Nanobody designs against a bacterial TPM domain-containing protein

The nanobody covered a mostly helical surface on its target, a bacterial TPM domain-containing protein. This surface mixed aliphatic side chains with threonines, glutamines and a few charged residues. All structures and outcomes described here came from a structural model and are likely, but unverified, predictions.

Target sequence: MDPVRILRHLITGQSAIKRAFPPATLTVIEQAIAHSETLHGGEIVFAVEASLDLPLLLQNQIIRERAIDVFSLLRVWDTEHNNGVLIYLLMADHDVEIVADRGIHTKVDQTIWETACDTMKTTFRHGQFEQGVLAGIDLSTRVLQQFFPASTGKRKSELPDRPVVL

Starting nanobody sequence: EVQLQESGGGLVQAGGSLRLSCAASGSISGYLSVGWYRQAPGKQREVVAVIFNNGITVYVDSVKGRFTISRDNAKNTVYLQMNSLKPEDTAVYYCNVGSISPDYSDEWGKGTLVTVSS

Predicted structure:
């Protein structure tokens, strides 16, 4: 149990999210997700959380476990073709996970998602939160275009495009 | 919309090097990213490398350590330096702006053919 990490989570609140993701930034991200959906058959959801709750910290929950819980909480699985992708940012740790549903996971090399996460983390550590999220969406879009190309005309969005602030 | 022209392909022996160029008709400094793709016969077009406007570069595992993407904003050109080429790198190579850009076009150019002989 790292007491420095626990303290960081206890003092990281919604103001950290508001500073990193002002309303204009959330709008840019929403528009990028909406535009991405015109290019592929997948669904992208972005969620940001300030810190873990104390019970989760005491259980030493790792970000991937939390990201999977958030994937379920936000019903990212609720798509016809199991083609949802969650990009989850944990502000207190400047850490990110990408969780892809079954329809994508079986077709896409996991190392590309790891590369996307590393790119985003590097960008976040320079204080460039909007840029980092856009890079993650861009890389995810390029992969989804490869395996799930868009059909003729716009498809119906199955999941919300607006960023989720937890 | 930005028009992009690929060049620099050719025939090379395995272990050799080539440098591809992606020349843009206008400024590339405002776009989120520019990427190189390749399409081998009978396969889907796949992303190979991406350079973002903040200078960060991304590569697929199969080319890491061998390929280097770079850009020259003054010349509006993105490069792909390909070293230690293998026969499996044989493909038509394409470039395009960031796929989530409003100016993105799904009209791909002719690309530039790279053939790596064993």
């Amino acid at each position: 149990m790292d007491p420095v990490r626990i303290l960081r989570h206890l003092i990281t609140g919604q103001s950290a999210i508001k500073r990193a993701f002002p309303p204009a930034t959330l709008t840019v991200i929403e528009q990028a997700i909406a535009h991405s959906e015109t290019l592929h058959g997948g669904e992208i959801v972005f969620a940001v959380e300030a810190s873990l709750d104390l019970p989760l910290l005491l259980q030493n929950q790792i970000i991937r476990e939390r990201a999977i819980d958030v994937f379920s909480l936000l019903r990212v699985w609720d798509t016809e073709h199991n083609n949802g992708v969650l990009i989850y940012l944990l502000m207190a740790d400047h850490d990110v996970e990408i969780v892809a549903d079954r329809g994508i996971h079986t077709k896409v090399d996991q190392t590309i998602w790891e590369t996307a996460c590393d790119t985003m983390k590097t960008t976040f550590r320079h204080g460039q939160f909007e840029q980092g999220v856009l890079a993650g969406i861009d890389l995810s879009t390029r992969v989804l275009q490869q395996f799930f190309p868009a059909s003729t005309g716009k498809r119906k969005s199955e999941l919300p495009d607006r960023p989720v602030v937890l | 919309e930005v028009q992009l022209q690929e060049s620099g392909g050719g025939l090379v022996q395995a272990g050799g090097s080539l440098r591809l160029s992606c020349a843009a008709s206008g400024s590339i400094s405002g776009y989120l990213s520019v990427g190189w793709y390749r399409q081998a016969p009978g396969k889907q077009r796949e992303v190979v490398a991406v350079i973002f406007n903040n200078g960060i570069t991304v590569y697929v595992d199969s080319v890491k350590g061998r390929f280097t993407i770079s850009r020259d904003n003054a010349k509006n050109t993105v490069y792909l330096q390909m070293n230690s080429l293998k026969p499996e790198d044989t493909a038509v190579y394409y470039c395009n702006v960031g796929s989530i850009s409003p100016d993105y076009s799904d009209e791909w150019g002719k690309g530039t053919l790279v053939t790596v002989s064993s």

Residues are numbered sequentially along each chain, not by an antibody scheme. At the start, the binder's CDR1 met target L134, D138 and R142, while CDR2 and the adjoining framework stretched from target T111 to R142. CDR3 reached target H35, S36 and L39 as well as the helix carrying T141. Each design was made from the running best, initially this starting nanobody.

The edit V50->W, in CDR2, lowered predicted affinity sharply. Valine had rested against target L139 and R142, and with tryptophan the nanobody could not be placed reliably. The indole was probably too large for that space.

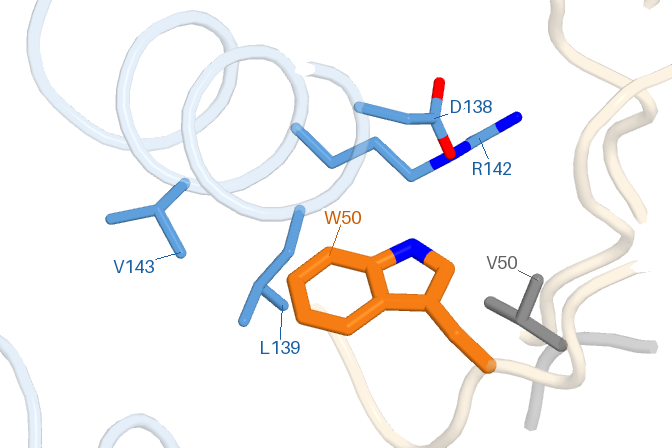
Binder edit V50->W, with the old side chain in gray, the new one in orange, and target D138, L139, R142 and V143 in blue. These views use one predicted model apiece and draw its polar contacts as dashes; only those that persist from model to model count as bonds in the text.

With G98->R in CDR3, the design ranked far lower. Glycine had only grazed target D138 and R142, and the variant had no dependable pose. Arginine could in principle pair with the aspartate, but it likely brought too much bulk and a positive charge too near target R142.

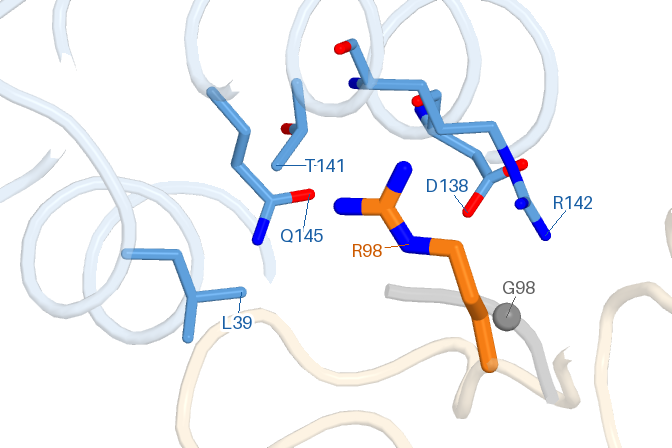
G98->R, overlaid on the earlier pose, near target D138, T141 and R142.

The modelled interaction became much weaker with V58->N in CDR2. Valine had sat among target T115, T119 and L139, whose methyl groups offered a nonpolar patch. No convincing complex emerged with asparagine, plausibly because its amide would shed water there without finding good hydrogen-bond partners.

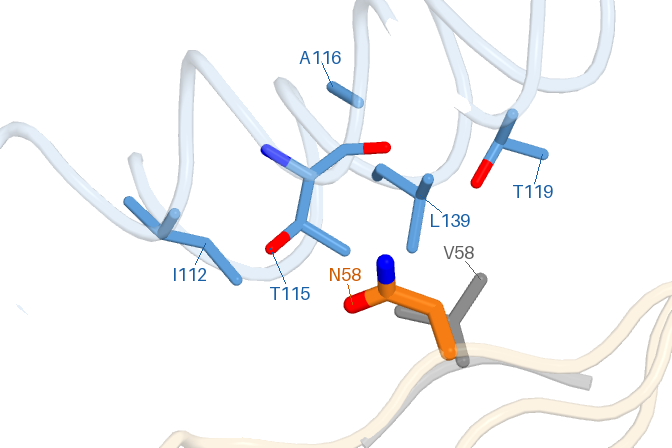
V58->N, overlaid on the earlier pose, near target T115, T119 and L139.

N54->Y, also in CDR2, was predicted to impair binding severely. Asparagine had hydrogen-bonded to target Q128 and leaned on Q131, whereas the variant's placement was uncertain. A large aromatic ring may have fitted poorly at this polar edge.

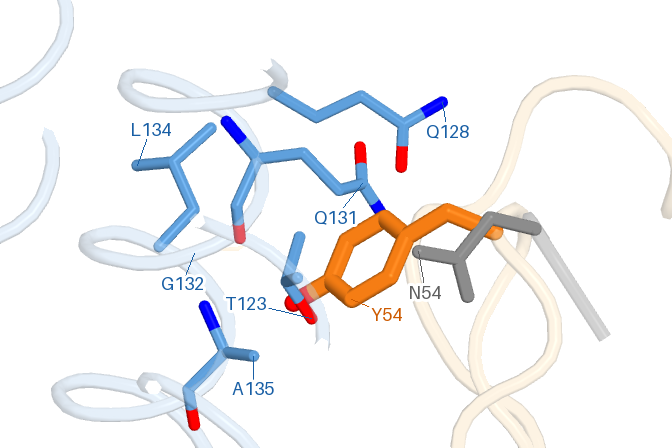
N54->Y, overlaid on the earlier pose, near target T123, Q128 and Q131.

In CDR1, L32->P caused a large decrease in predicted affinity. Leucine had lain against target L134 and D138, and no reliable arrangement was found with proline. Its shorter reach or its constraint on the backbone could have been responsible. The starting nanobody remained the running best.

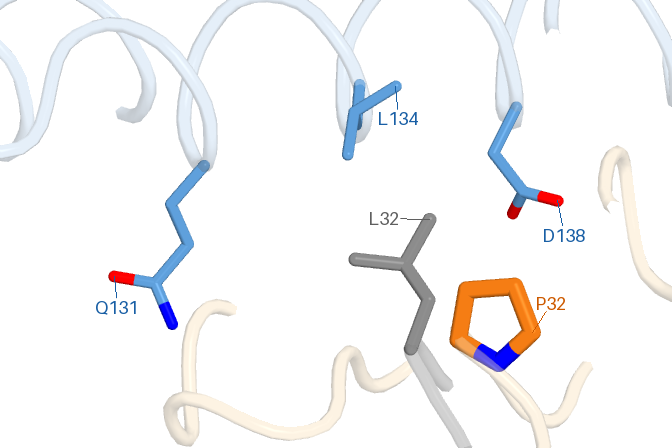
L32->P beside target Q131, L134 and D138.

The combination F52->Y/N54->T/I100->L, spanning CDR2 and CDR3, ranked higher and became the running best. Y52 kept the ring's packing on target A135 and D138, lost L139 and added a hydrogen bond to D138, a natural partner for a hydroxyl. T54 gave up the bond to target Q128 and only skimmed the surface. L100 packed on target A32, I137 and D138, and the backbone bond to target H35 passed from binder position 100 to S99. Elsewhere, binder N53 and S99 lost their bonds to target Q131 and D138, respectively. The tyrosine's new bond was a plausible source of the gain, but this design did not separate the edits.

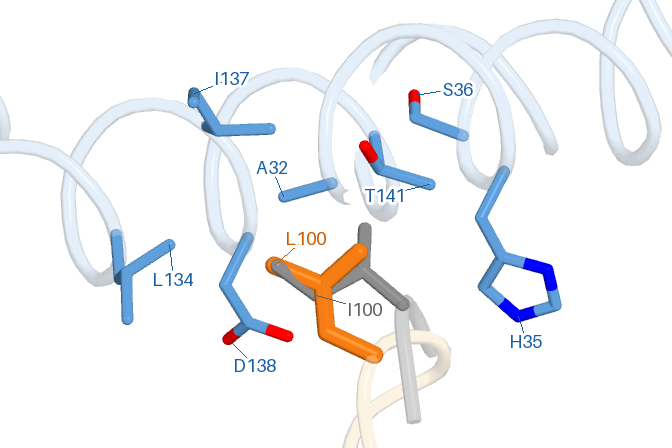
I100->L among target A32, H35, S36, I137, D138 and T141.

Predicted affinity was far lower after Y104->P in CDR3. Tyrosine had packed against target L39 and hydrogen-bonded to Q145, while proline merely brushed target H35. Proline has neither the reach nor the hydroxyl for those contacts, and it may also have distorted the loop.

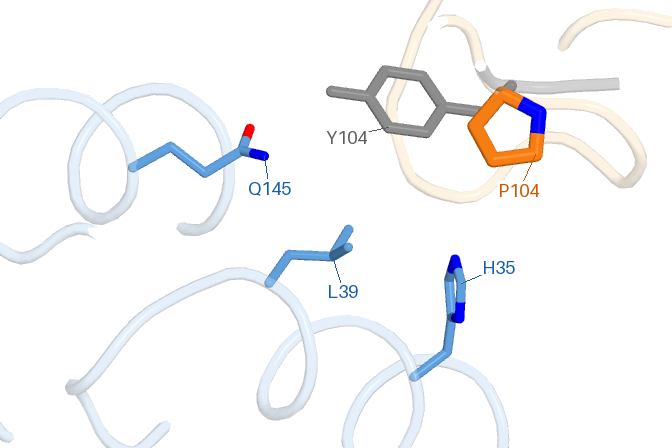
Y104->P with target H35, L39 and Q145.

One residue earlier in CDR3, D103->P increased predicted affinity and was carried forward. Neither residue made lasting contact with the target. Neighbouring binder Y104, however, gained a hydrogen bond to target Q31 and packing on H35, while binder S99 lost its backbone bond to that histidine. The benefit was probably indirect, through a stiffer loop or the removal of a negative charge.

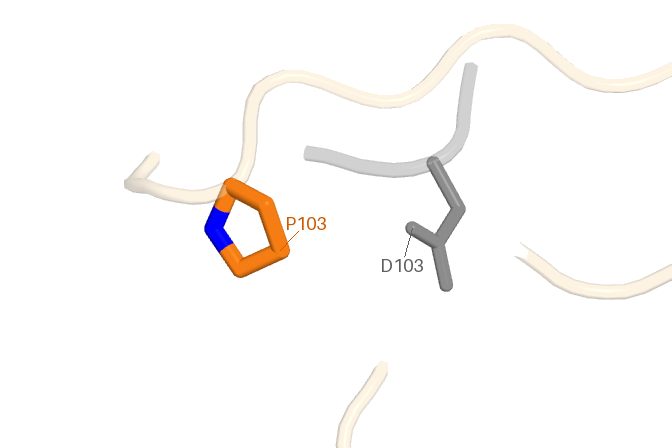
D103->P, with the old binder overlaid on the new pose and no target residue close enough to draw.

V50->H/T54->S/Y104->H, in CDR2 and CDR3, ranked far below the running best. V50 had packed on target R142, T54 had lightly touched target T123 and Q128, and Y104 had engaged target Q31 and H35. The variant had no trustworthy pose. Histidine may have crowded position 50, as suspected for tryptophan, though the other edits could have contributed.

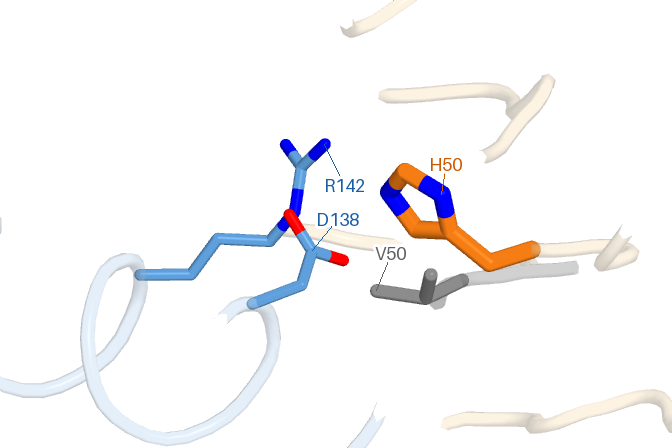
V50->H next to target D138 and R142.

With an edit in each CDR, S33->T/V58->Q/L100->I made the modelled interaction much weaker. S33 had hydrogen-bonded to both target D138 and R142, V58 had covered target T115 and L139, and L100 had nestled between the helices bearing target A32 and I137. The new complex was too uncertain to interpret. An amide at position 58 echoed the earlier asparagine, and an extra methyl at 33 might have disturbed its bonds, but no edit could be singled out.

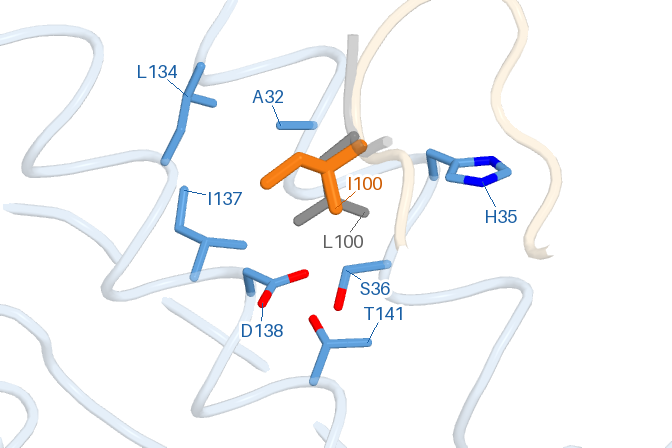
L100->I, overlaid on the earlier pose, among target A32, H35, S36 and I137.

G35->T, in CDR1, decreased predicted affinity. Glycine had scarcely reached target R142, whereas threonine packed against it and formed a hydrogen bond. Binder Y52 and I56 also gained packing on target L139 and T123, respectively, while binder Y104 lost its bond to target Q31. These contacts, mostly gains, did not readily explain the decrease, and the edit was not kept.

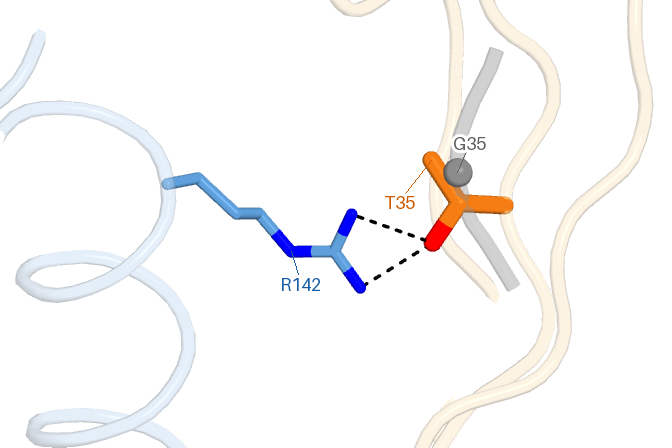
G35->T beside target R142.

Y52->H/N53->R/S101->T, in CDR2 and CDR3, was predicted to impair binding greatly. Y52 had packed on target A135 and D138 and hydrogen-bonded to both, reaching the alanine through its backbone. N53 and S101 had made only glancing contact with target Q131 and V28, respectively. The variant could not be positioned with confidence. Losing the tyrosine was a likely cause, since histidine is shorter, although the other edits were not tested separately.

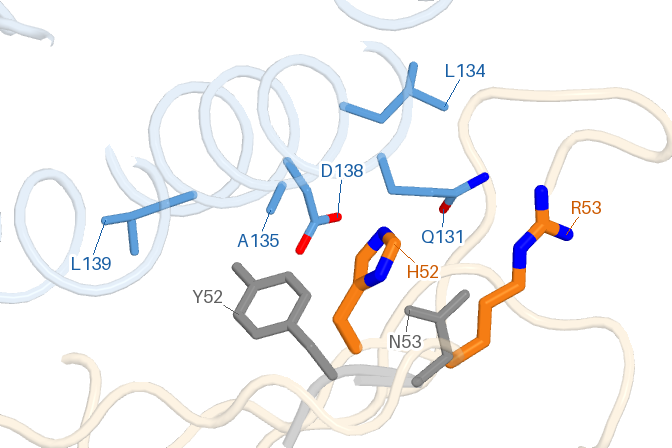
Y52->H/N53->R near target Q131, A135, D138 and L139.

Predicted affinity fell steeply with L32->S/S33->Y/L100->H, in CDR1 and CDR3. All three original residues had contacted target D138, with the leucines also covering target L134 and I137. No credible pose remained. The edits made two hydrophobic contacts polar and put a bulky ring in place of a small hydrogen-bonding residue, and any of these might have disrupted the fit.

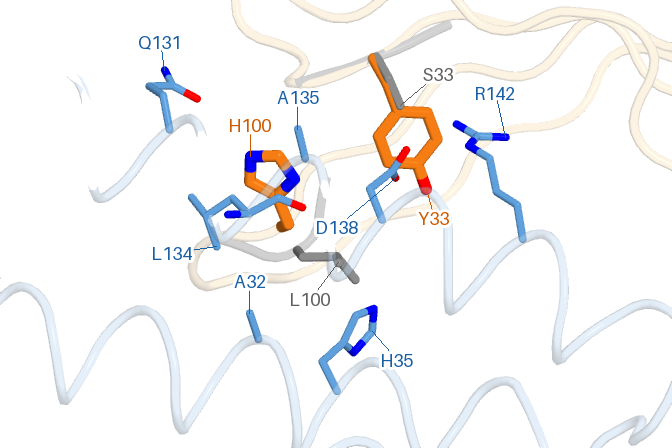
S33->Y/L100->H, overlaid on the earlier pose, near target A32, H35, D138 and R142.

The design with L32->S/Y52->I/N53->G, in CDR1 and CDR2, ranked much lower. S32 hydrogen-bonded to target D138 but lacked leucine's packing on target L134. I52 packed on target D138 and L139 without tyrosine's hydrogen bonds, and G53 made little contact. Binder S33 also lost its bond to target D138, and binder Y37 its packing on target R142. The new serine bond apparently could not make up for this wider loosening.

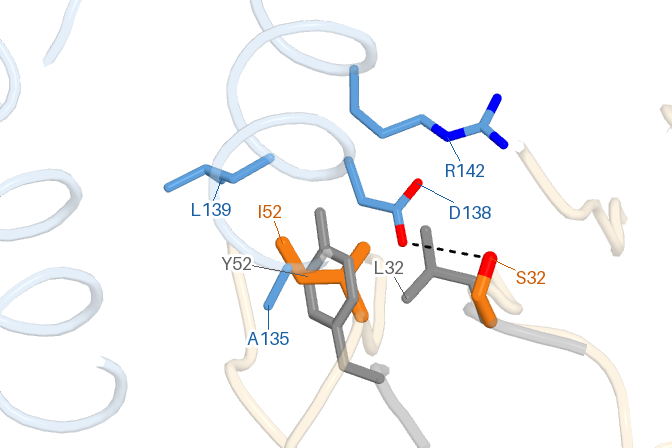
L32->S/Y52->I, with the old binder overlaid on the new pose, near target A135, D138, L139 and R142.

Within CDR2, Y52->L/I56->H/V58->Y weakened the modelled interaction greatly. L52 left target A135 and D138 for T119. H56 added a hydrogen bond to target T122, and Y58 spread over target T111, I112, L139 and V143. The binder's framework also gained bonds to target Q146 and T111. The shifted contacts suggested a reseated nanobody whose gains did not replace the hold of Y52 on target D138, though the edits' effects could not be separated.

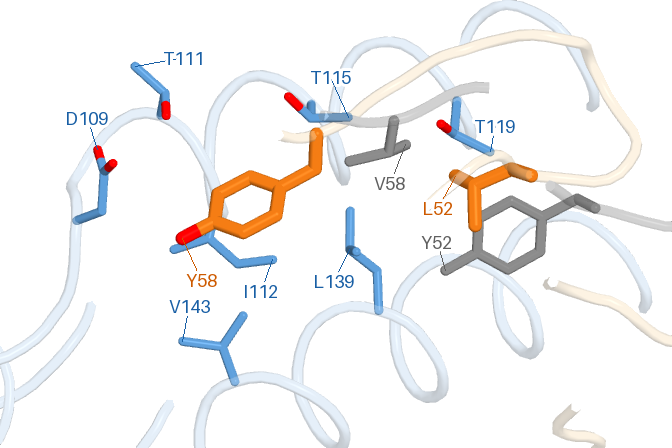
Y52->L/V58->Y with target T111, I112, T119, L139 and V143.

On its own, L100->I in CDR3 was predicted to improve binding and gave the new running best. The restored isoleucine kept leucine's packing on target A32, S36, I137 and D138 and exchanged H35 for T141. Its branch near the backbone may have suited this space better. The result suggested that the earlier gain with I100->L had come from the accompanying CDR2 edits, and that S33->T/V58->Q/L100->I had suffered from one or both of its first two edits.

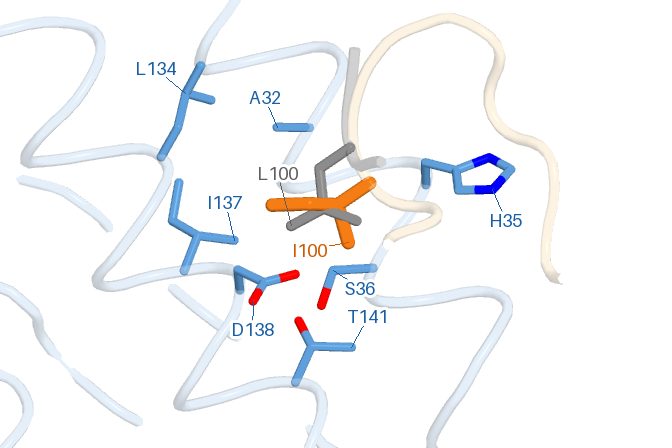
L100->I among target A32, H35, S36, I137, D138 and T141.

That design was the best overall. It differed from the starting nanobody by F52->Y/N54->T/D103->P, ranked far higher, and had a confidently predicted interface.

Final nanobody sequence: EVQLQESGGGLVQAGGSLRLSCAASGSISGYLSVGWYRQAPGKQREVVAVIYNTGITVYVDSVKGRFTISRDNAKNTVYLQMNSLKPEDTAVYYCNVGSISPPYSDEWGKGTLVTVSS

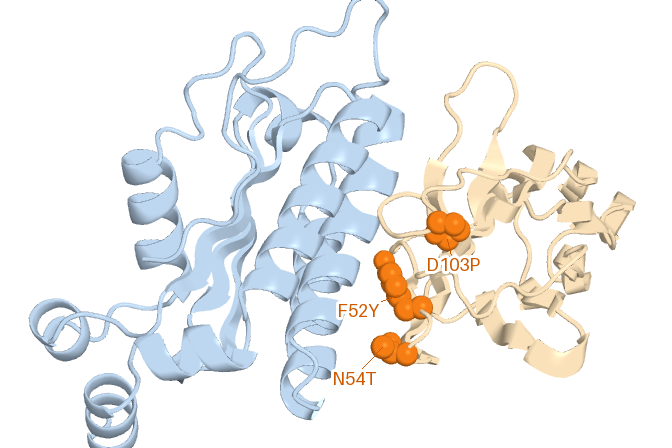
The final complex, with the target in pale blue, the binder in pale orange and the side chains changed by F52->Y/N54->T/D103->P as orange spheres.

The predictions favored a binder that surrounded target D138 and R142 with neutral hydrogen-bonding groups. Binder S33 bonded to both, Y37 and N96 bonded to the arginine, and Y52 reached the aspartate and the backbone of target A135. Around this centre they favored aliphatic side chains: binder L32 on target L134, binder V58 on target T115, T119 and L139, and binder I100 between target A32, S36, I137 and T141. In CDR3, proline was favored at the non-contacting position 103, and tyrosine at 104, where it lay on target H35.

Single edits argued against added bulk at binder positions 35, 50 and 98, a large ring at 54, a polar amide at 58, and proline at 32 or 104. Every design that replaced S33 or Y52 also ranked far lower, though always alongside other edits. Added contacts did not reliably raise predicted affinity, and the predictions favored keeping the hydrogen bonds around target D138 and R142 intact, with compact nonpolar packing on either side.